The target was a type II toxin-antitoxin system RelE/ParE family toxin.

Target sequence: MFNLELSPDAFKFLKKSTKEVVSRVMNKIDKLREEPFPSDVKRIVNRKEKIFRVRVGDYRIQYIVDQTKNTIIISQIAKRARAY

Starting nanobody binder, numbered sequentially along the chain: ELQLVESGGGLVQAGGSLTVSCAASGRTSRIELMGWSRQAPGKERELVAGIQKDGKTNYADSVKGRFTISRDNAKNTLYLQMNSLKPEDTAMYYCAAFLAFYGSSGNPGFTLYWGQGTQVTVSG

Here is the predicted structure of the unmutated complex.
Amino acid sequence: MFNLELSPDAFKFLKKSTKEVVSRVMNKIDKLREEPFPSDVKRIVNRKEKIFRVRVGDYRIQYIVDQTKNTIIISQIAKRARAY
Amino acid sequence: ELQLVESGGGLVQAGGSLTVSCAASGRTSRIELMGWSRQAPGKERELVAGIQKDGKTNYADSVKGRFTISRDNAKNTLYLQMNSLKPEDTAMYYCAAFLAFYGSSGNPGFTLYWGQGTQVTVSG
């Protein structure tokens, strides 16, 4: 199971979200910690780092997988209309 | 670096009250947010209540008006007072904390710690 880190932006999003939204998002993140490359994953191209994206309802989670440190770094959580 | 230990769970009749506690030890000064979640058998974990470093609280709609989260900073202890308990409140209750730190790239970040959980059973 991968370790979890959240960026300040991701943390801020969770703090301002309802408990229902946070629960759904955190449950998806827990699944990513077990399998960081699920079948619904997308890779965002044209980035210095390999950035991955998954969906949960109306939201997208963007993250980086640092396999050297066995860590998933959640870089952004946003509603679909603003996530790329 | 942080340890969370829950206690105070048990069996209570519907309509009753119970308080669960979570003792934090280690790097407690870096805690930015604490909260309670619960998981009933066969269900996914759900957040119940949270309290920020500045004392601001929030609750899931299912527990508003019945549950109260509080924190004793001197004792580094988080509490959840549960009133008007219902059978659907039966679950393993987990304490959680987000800690601020410098991440793997040296940038600021947050990480999540969980306790082992304490069982609350509401018969009724």

All structures and outcomes here were computed, and none was confirmed by experiment.

## Step 1: Three CDR3 positions

The binder received p.Phe98Val, p.Ser104His and p.Thr111Asp. Phe98 had packed against target Leu6 and Phe11, Ser104 had made backbone hydrogen bonds to target Glu5 and Lys69, and Thr111 had hydrogen-bonded to the target's Leu4 backbone.

Predicted association was strongly disfavored relative to the starting design, which remained the parent sequence. No reliable pose emerged, and no single substitution could be blamed.

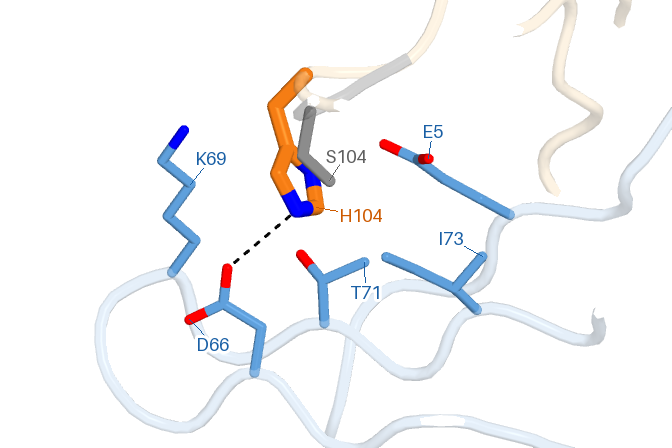
Binder p.Ser104His near target Glu5, Lys69 and Ile73, with the old side chain gray, the new one orange and target residues blue. These views use one predicted model apiece and draw its polar contacts as dashes; the text goes by what most predictions agree on, which may be fewer bonds.

## Step 2: Position 33

The substitution p.Leu33Ala shortened a CDR1 side chain that had rested on target Phe11.

The modelled complex was likely looser than with the parent sequence, and its geometry was uncertain. Alanine probably covered too little of the aromatic ring.

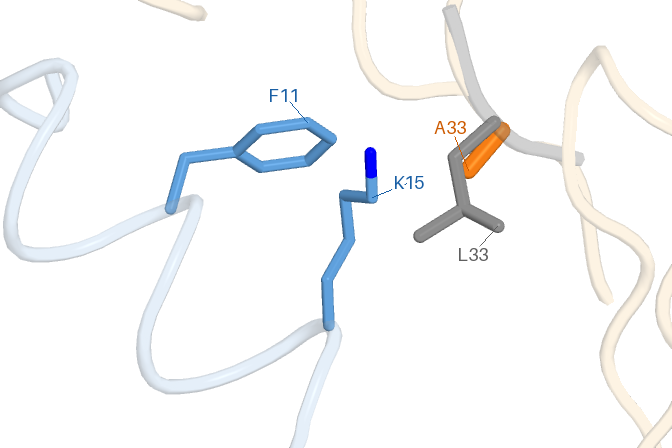
Binder p.Leu33Ala beside target Phe11 and Lys15.

## Step 3: Position 112

In CDR3, p.Leu112Lys replaced a leucine that had lain against target Leu4.

With this substitution, predicted binding weakened sharply. The binder could not be placed reliably, plausibly because a charge was costly to bury against a hydrophobic surface.

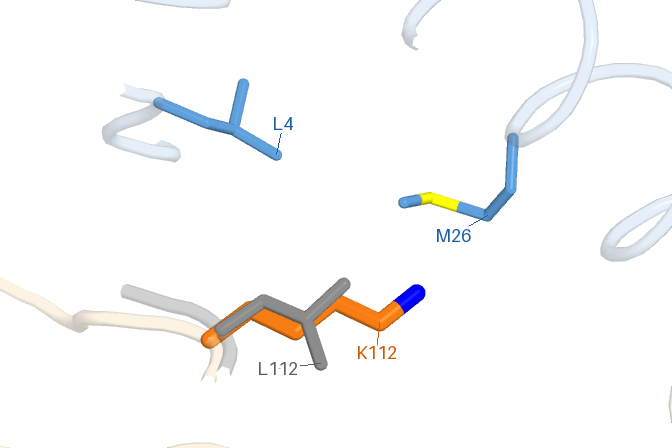
Binder p.Leu112Lys, overlaid on the earlier pose, near target Leu4 and Met26.

## Step 4: Position 98

The substitution p.Phe98Tyr added a hydroxyl to the binder ring that had contacted target Leu6 and Phe11.

Computed association was strongly disfavored relative to the parent sequence, with no dependable pose. The hydroxyl may have been hard to accommodate in this particular parent's interface.

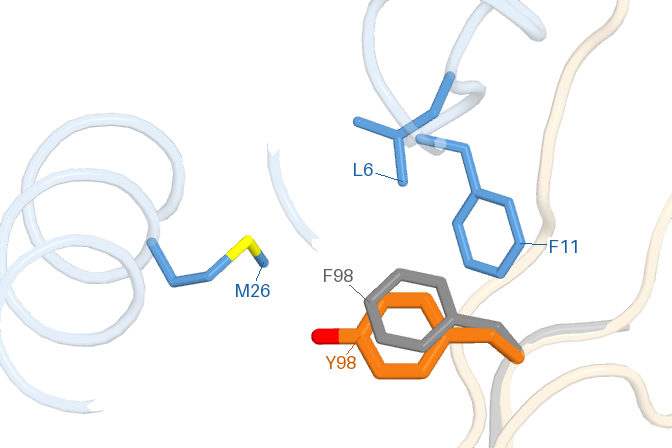
Binder p.Phe98Tyr, overlaid on the earlier pose, with target Leu6, Phe11 and Met26.

## Step 5: Position 108

In CDR3, p.Pro108Tyr replaced a proline that had sat against target Pro8.

The predicted complex was likely no different in strength, so the parent sequence stayed. Tyrosine also packed against target Pro8, suggesting that this contact did not require proline.

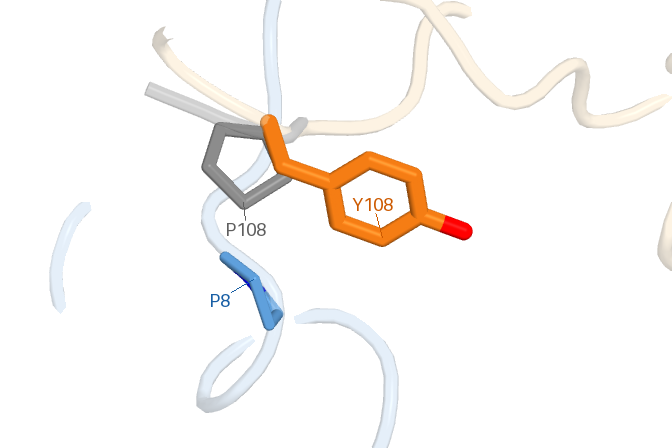
Binder p.Pro108Tyr next to target Pro8.

## Step 6: Position 104

Here p.Ser104His was made alone. Binder Ser104 had touched target Lys69 and made backbone hydrogen bonds to it and to Glu5.

Predicted binding held steady, and the parent sequence was kept. His104 had no lasting target contact, while binder Asp61 gained a backbone hydrogen bond to target Glu20. The serine's contacts therefore seemed dispensable.

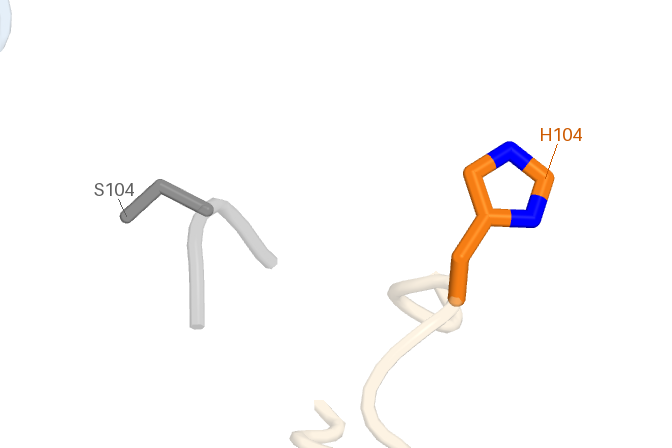
Binder p.Ser104His, with the old binder overlaid on the new pose and no target residue near enough to draw.

## Step 7: Position 105

The substitution p.Ser105Arg changed a CDR3 serine that had made no consistent contact with the target.

Predicted association was strongly favored over the parent sequence, and this variant became the new parent. Arg105 formed a salt bridge with target Glu49 and packed against target Ile73, although binder Pro108 lost its contact with target Pro8. Arginine's length and charge probably let it engage an acid beyond serine's reach.

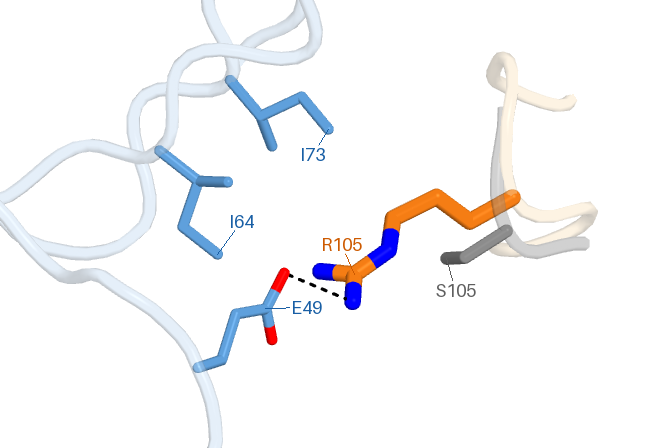
Binder p.Ser105Arg with target Glu49, Ile64 and Ile73.

## Step 8: Positions 33, 50 and 52

This step combined p.Leu33Asp, p.Gly50Glu and p.Gln52Ile. Binder Leu33 had rested on target Phe11, while Gly50 and Gln52 had only grazed target Lys19 and Lys15, respectively.

The modelled complex was likely much looser than with the parent sequence and had no trustworthy pose. Aspartate beside an aromatic ring was one possible cause, but it was not tested alone.

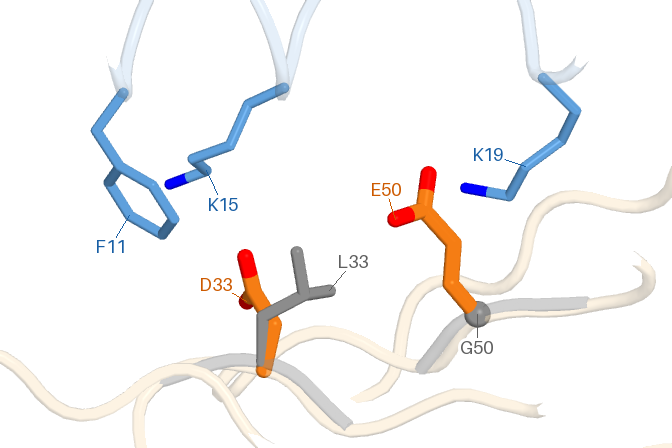
Binder p.Leu33Asp and p.Gly50Glu, overlaid on the earlier pose, near target Phe11, Lys15 and Lys19.

## Step 9: Positions 50, 104 and 110

The binder received p.Gly50Tyr, p.Ser104Phe and p.Phe110Asn. Gly50 had brushed target Lys19, and Ser104 had hydrogen-bonded to target Glu5 and Lys69. Phe110 had packed against target Pro8 and Phe11 and bonded backbone to backbone with target Leu6.

With these substitutions, predicted binding weakened greatly, and no reliable pose remained. Losing the ring at 110 or crowding position 50 could each have contributed.

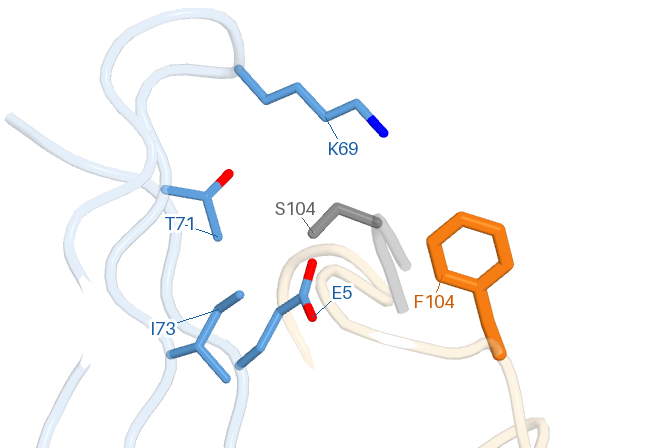
Binder p.Ser104Phe, overlaid on the earlier pose, near target Glu5, Lys69, Thr71 and Ile73.

## Step 10: Position 109

In CDR3, p.Gly109Leu replaced a glycine that had lightly touched target Leu6 and Pro8.

Computed association was favored over the parent sequence, and the substitution was carried forward. Leu109 only skimmed target Glu5, Leu6, Ser7 and Ile73. Binder Pro108 regained target Pro8, while binder Asn58 stopped packing against target Lys19 and binder Ser104 lost its bonds to target Glu5. These contacts did not clearly explain the gain; leucine may have restricted a flexible loop.

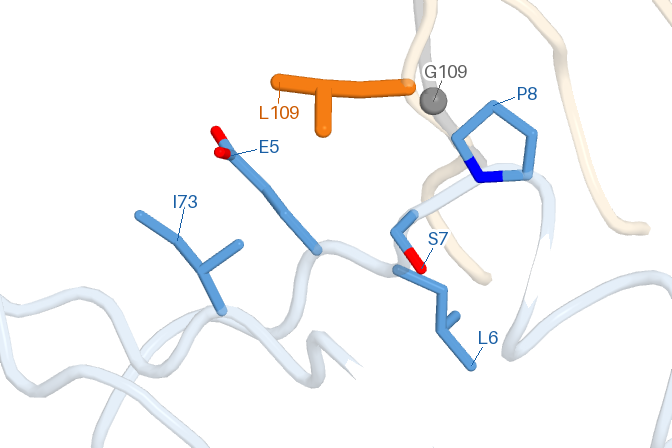
Binder p.Gly109Leu among target Glu5, Leu6, Ser7, Pro8 and Ile73.

## Step 11: Position 110

The substitution p.Phe110Leu removed the binder ring that had covered target Ser7, Pro8 and Phe11, beside the backbone bond to target Leu6.

The predicted complex was likely far looser than with the parent sequence, and its arrangement was unresolved. Hydrophobicity alone seemed insufficient without phenylalanine's size and flat shape.

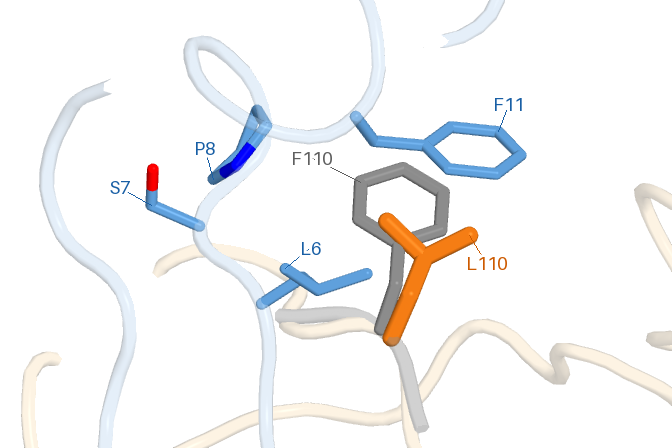
Binder p.Phe110Leu with target Leu6, Ser7, Pro8 and Phe11.

## Step 12: Positions 52, 107 and 110

This step joined p.Gln52Tyr, p.Asn107Lys and p.Phe110Tyr. In the binder, Gln52 had grazed target Lys15, Asn107 had lacked a stable partner, and Phe110 had engaged target Leu6, Ser7, Pro8 and Phe11.

Predicted binding weakened markedly. Yet Tyr52 packed against target Phe11 and Lys15, Lys107 brushed target Pro8, and Tyr110 kept the old contacts. Elsewhere, binder Asp54 gained a salt bridge to target Lys15, while binder Phe101 and Thr111 lost target Glu5 and Leu4, respectively. The contacts did not account for so large a drop.

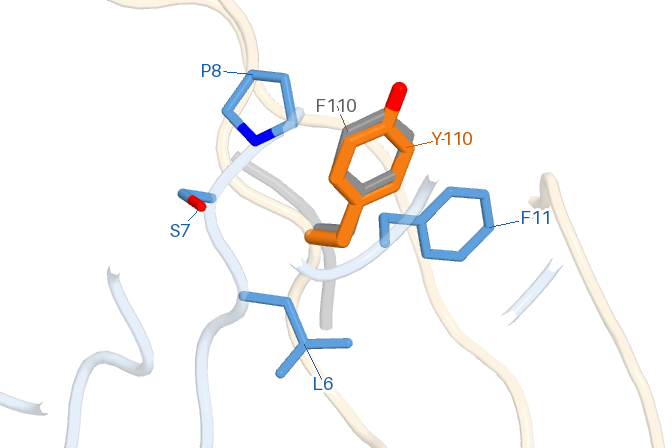
Binder p.Phe110Tyr with target Leu6, Ser7, Pro8 and Phe11.

## Step 13: Positions 33, 98 and 104

The binder received p.Leu33Ile, p.Phe98Leu and p.Ser104Asp. Leu33 and Phe98 had shared target Phe11, Phe98 had also reached target Leu6 and Leu14, and Ser104 had scarcely met target Lys69.

Modelled association was strongly disfavored relative to the parent sequence, without a credible pose. Poorer packing around target Phe11 was plausible, though the substitutions were not separated.

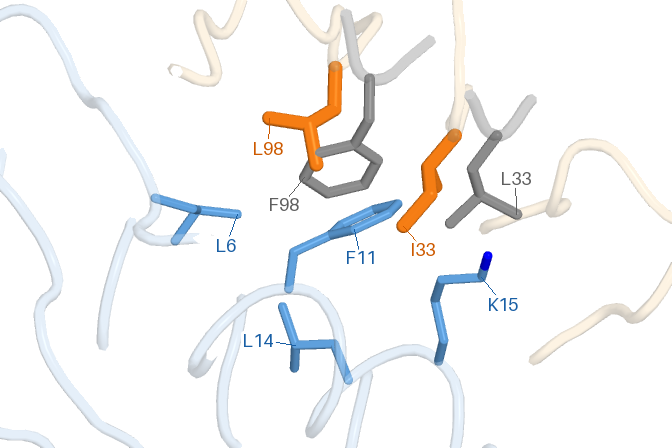
Binder p.Phe98Leu and p.Leu33Ile near target Leu6, Phe11, Leu14 and Lys15.

## Step 14: Positions 50, 58 and 108

This step combined p.Gly50Gln, p.Asn58Asp and p.Pro108Leu. Binder Gly50 had grazed target Lys19, Asn58 had hydrogen-bonded to that lysine, and Pro108 had rested on target Pro8.

The predicted complex was likely tighter than with the parent sequence, and all three were carried forward. Gln50 hydrogen-bonded to target Lys19 and the Lys15 backbone, Asp58 formed a salt bridge with target Lys19, and Leu108 kept the proline's contact. Binder Leu33 and Gln52 now packed against target Lys15. Better polar pairing around target Lys19 may have helped, but no substitution was isolated.

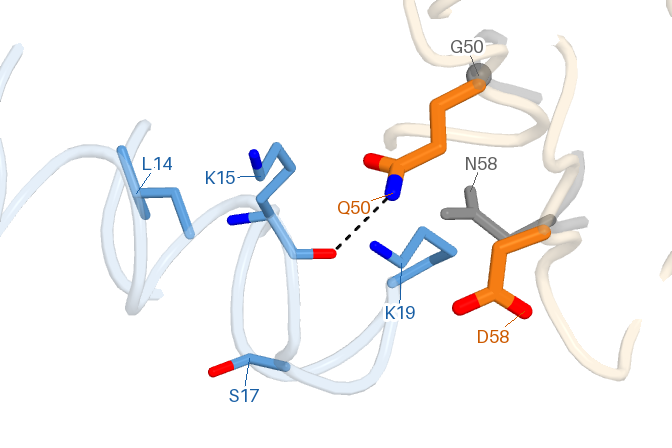
Binder p.Gly50Gln and p.Asn58Asp with target Leu14, Lys15, Ser17 and Lys19.

## Step 15: Positions 32, 59 and 101

The binder received p.Glu32Ser, p.Tyr59Gln and p.Phe101Asn. Glu32 had leaned on target Phe11, Tyr59 had skimmed target Lys19, and Phe101 had packed against target Glu5.

With these substitutions, computed binding weakened. Ser32 and Gln59 retained similar contacts, but Asn101 had no steady partner and binder Thr111 lost its bond to target Leu4. Those losses may have mattered, although binder Leu109 now packed against target Glu5.

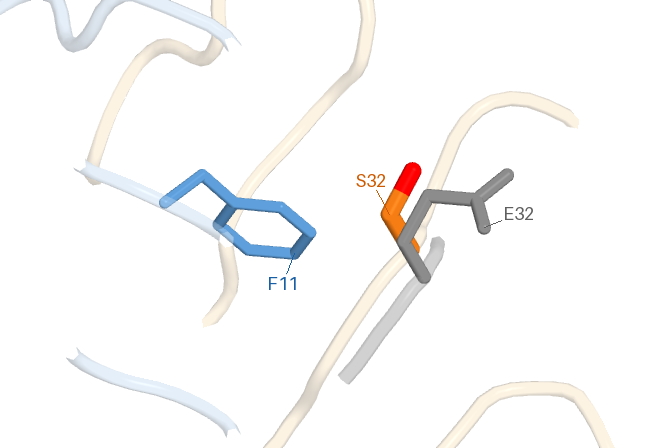
Binder p.Glu32Ser beside target Phe11.

## Step 16: Positions 52, 110 and 112

This step joined p.Gln52Tyr, p.Phe110Tyr and p.Leu112Phe. Binder Gln52 had contacted target Lys15, Phe110 had engaged target Leu6, Ser7, Pro8 and Phe11, and Leu112 had lain against target Leu4.

Predicted association was strongly disfavored relative to the parent sequence. Both tyrosines kept most or all of the old contacts, and Phe112 also reached target Met26 and Ile29, but binder Leu33 and Gln50 lost target Lys15. Both tyrosines had appeared in step 12, making them suspects without isolating either.

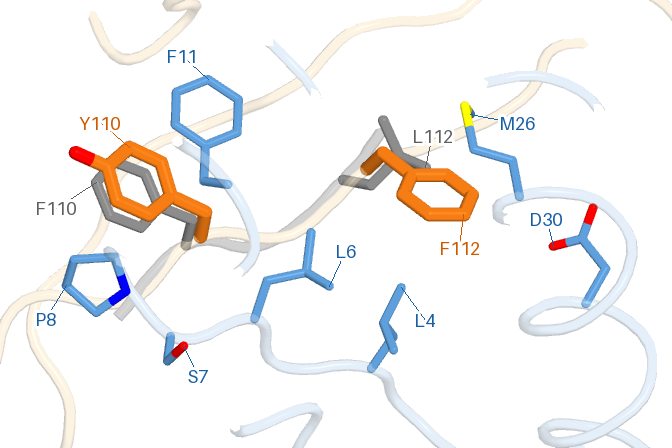
Binder p.Phe110Tyr and p.Leu112Phe near target Leu4, Leu6, Pro8, Phe11 and Met26.

## Step 17: Position 98 revisited

The substitution p.Phe98Tyr was repeated in the current parent sequence, where binder Phe98 had packed against target Leu6 and Phe11.

The modelled complex was likely no different in strength, so phenylalanine stayed. Tyr98 kept both contacts. The contrast with step 4 suggested that the intervening substitutions had made the hydroxyl tolerable.

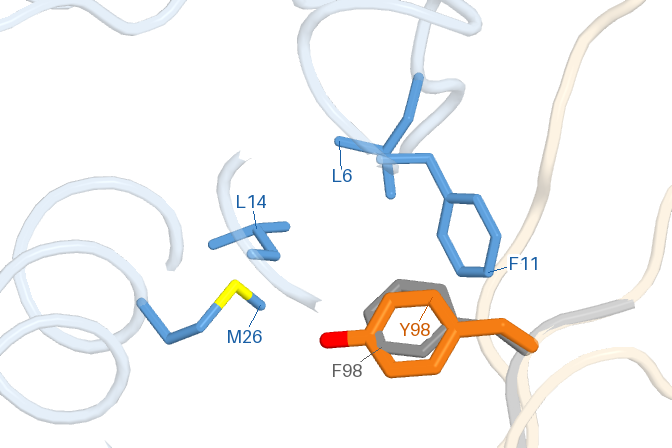
Binder p.Phe98Tyr with target Leu6, Phe11, Leu14 and Met26.

## Resulting design

The best design carried p.Gly50Gln, p.Asn58Asp, p.Ser105Arg, p.Pro108Leu and p.Gly109Leu. It had a confidently modelled interface and was predicted to bind far better than the start.

Final sequence: ELQLVESGGGLVQAGGSLTVSCAASGRTSRIELMGWSRQAPGKERELVAQIQKDGKTDYADSVKGRFTISRDNAKNTLYLQMNSLKPEDTAMYYCAAFLAFYGSRGNLLFTLYWGQGTQVTVSG

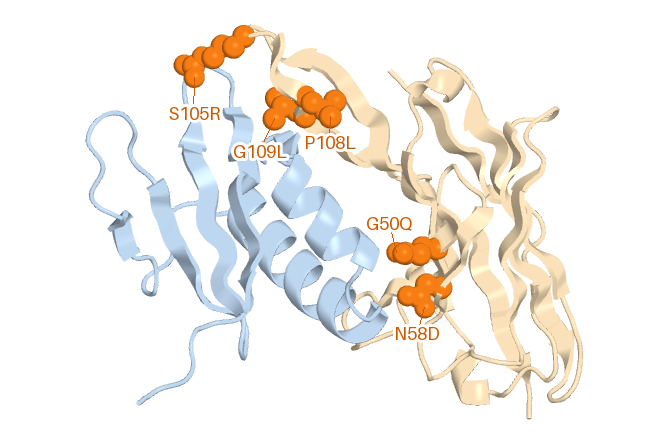
The whole final complex, with the target pale blue, the binder pale orange and side chains differing from the start as orange spheres.

## What the predictions favored

The predictions favored hydrophobic cover for target Leu4, Leu6, Pro8 and Phe11, supplied by binder Leu33, Phe98, Phe110 and Leu112. Binder Phe110 and Thr111 also hydrogen-bonded to the target strand's backbone. Framework residues Glu44, Arg45 and Leu47 contacted the target's helical stretch from Lys19 to Lys31 but were never varied.

Around this core, the predictions favored binder Arg105 opposite target Glu49, leucine over glycine at 109, and polar Gln50 with acidic Asp58 around target Lys19, a pair tested only alongside Leu108. Binder position 104 tolerated histidine, and 108 tolerated larger side chains.

Changes to avoid were alanine at 33, lysine at 112 and leucine at 110. Combinations that removed the ring at 98 or placed tyrosines at both 52 and 110 also fared poorly, while tyrosine at 98 was tolerated only in the later parent sequence.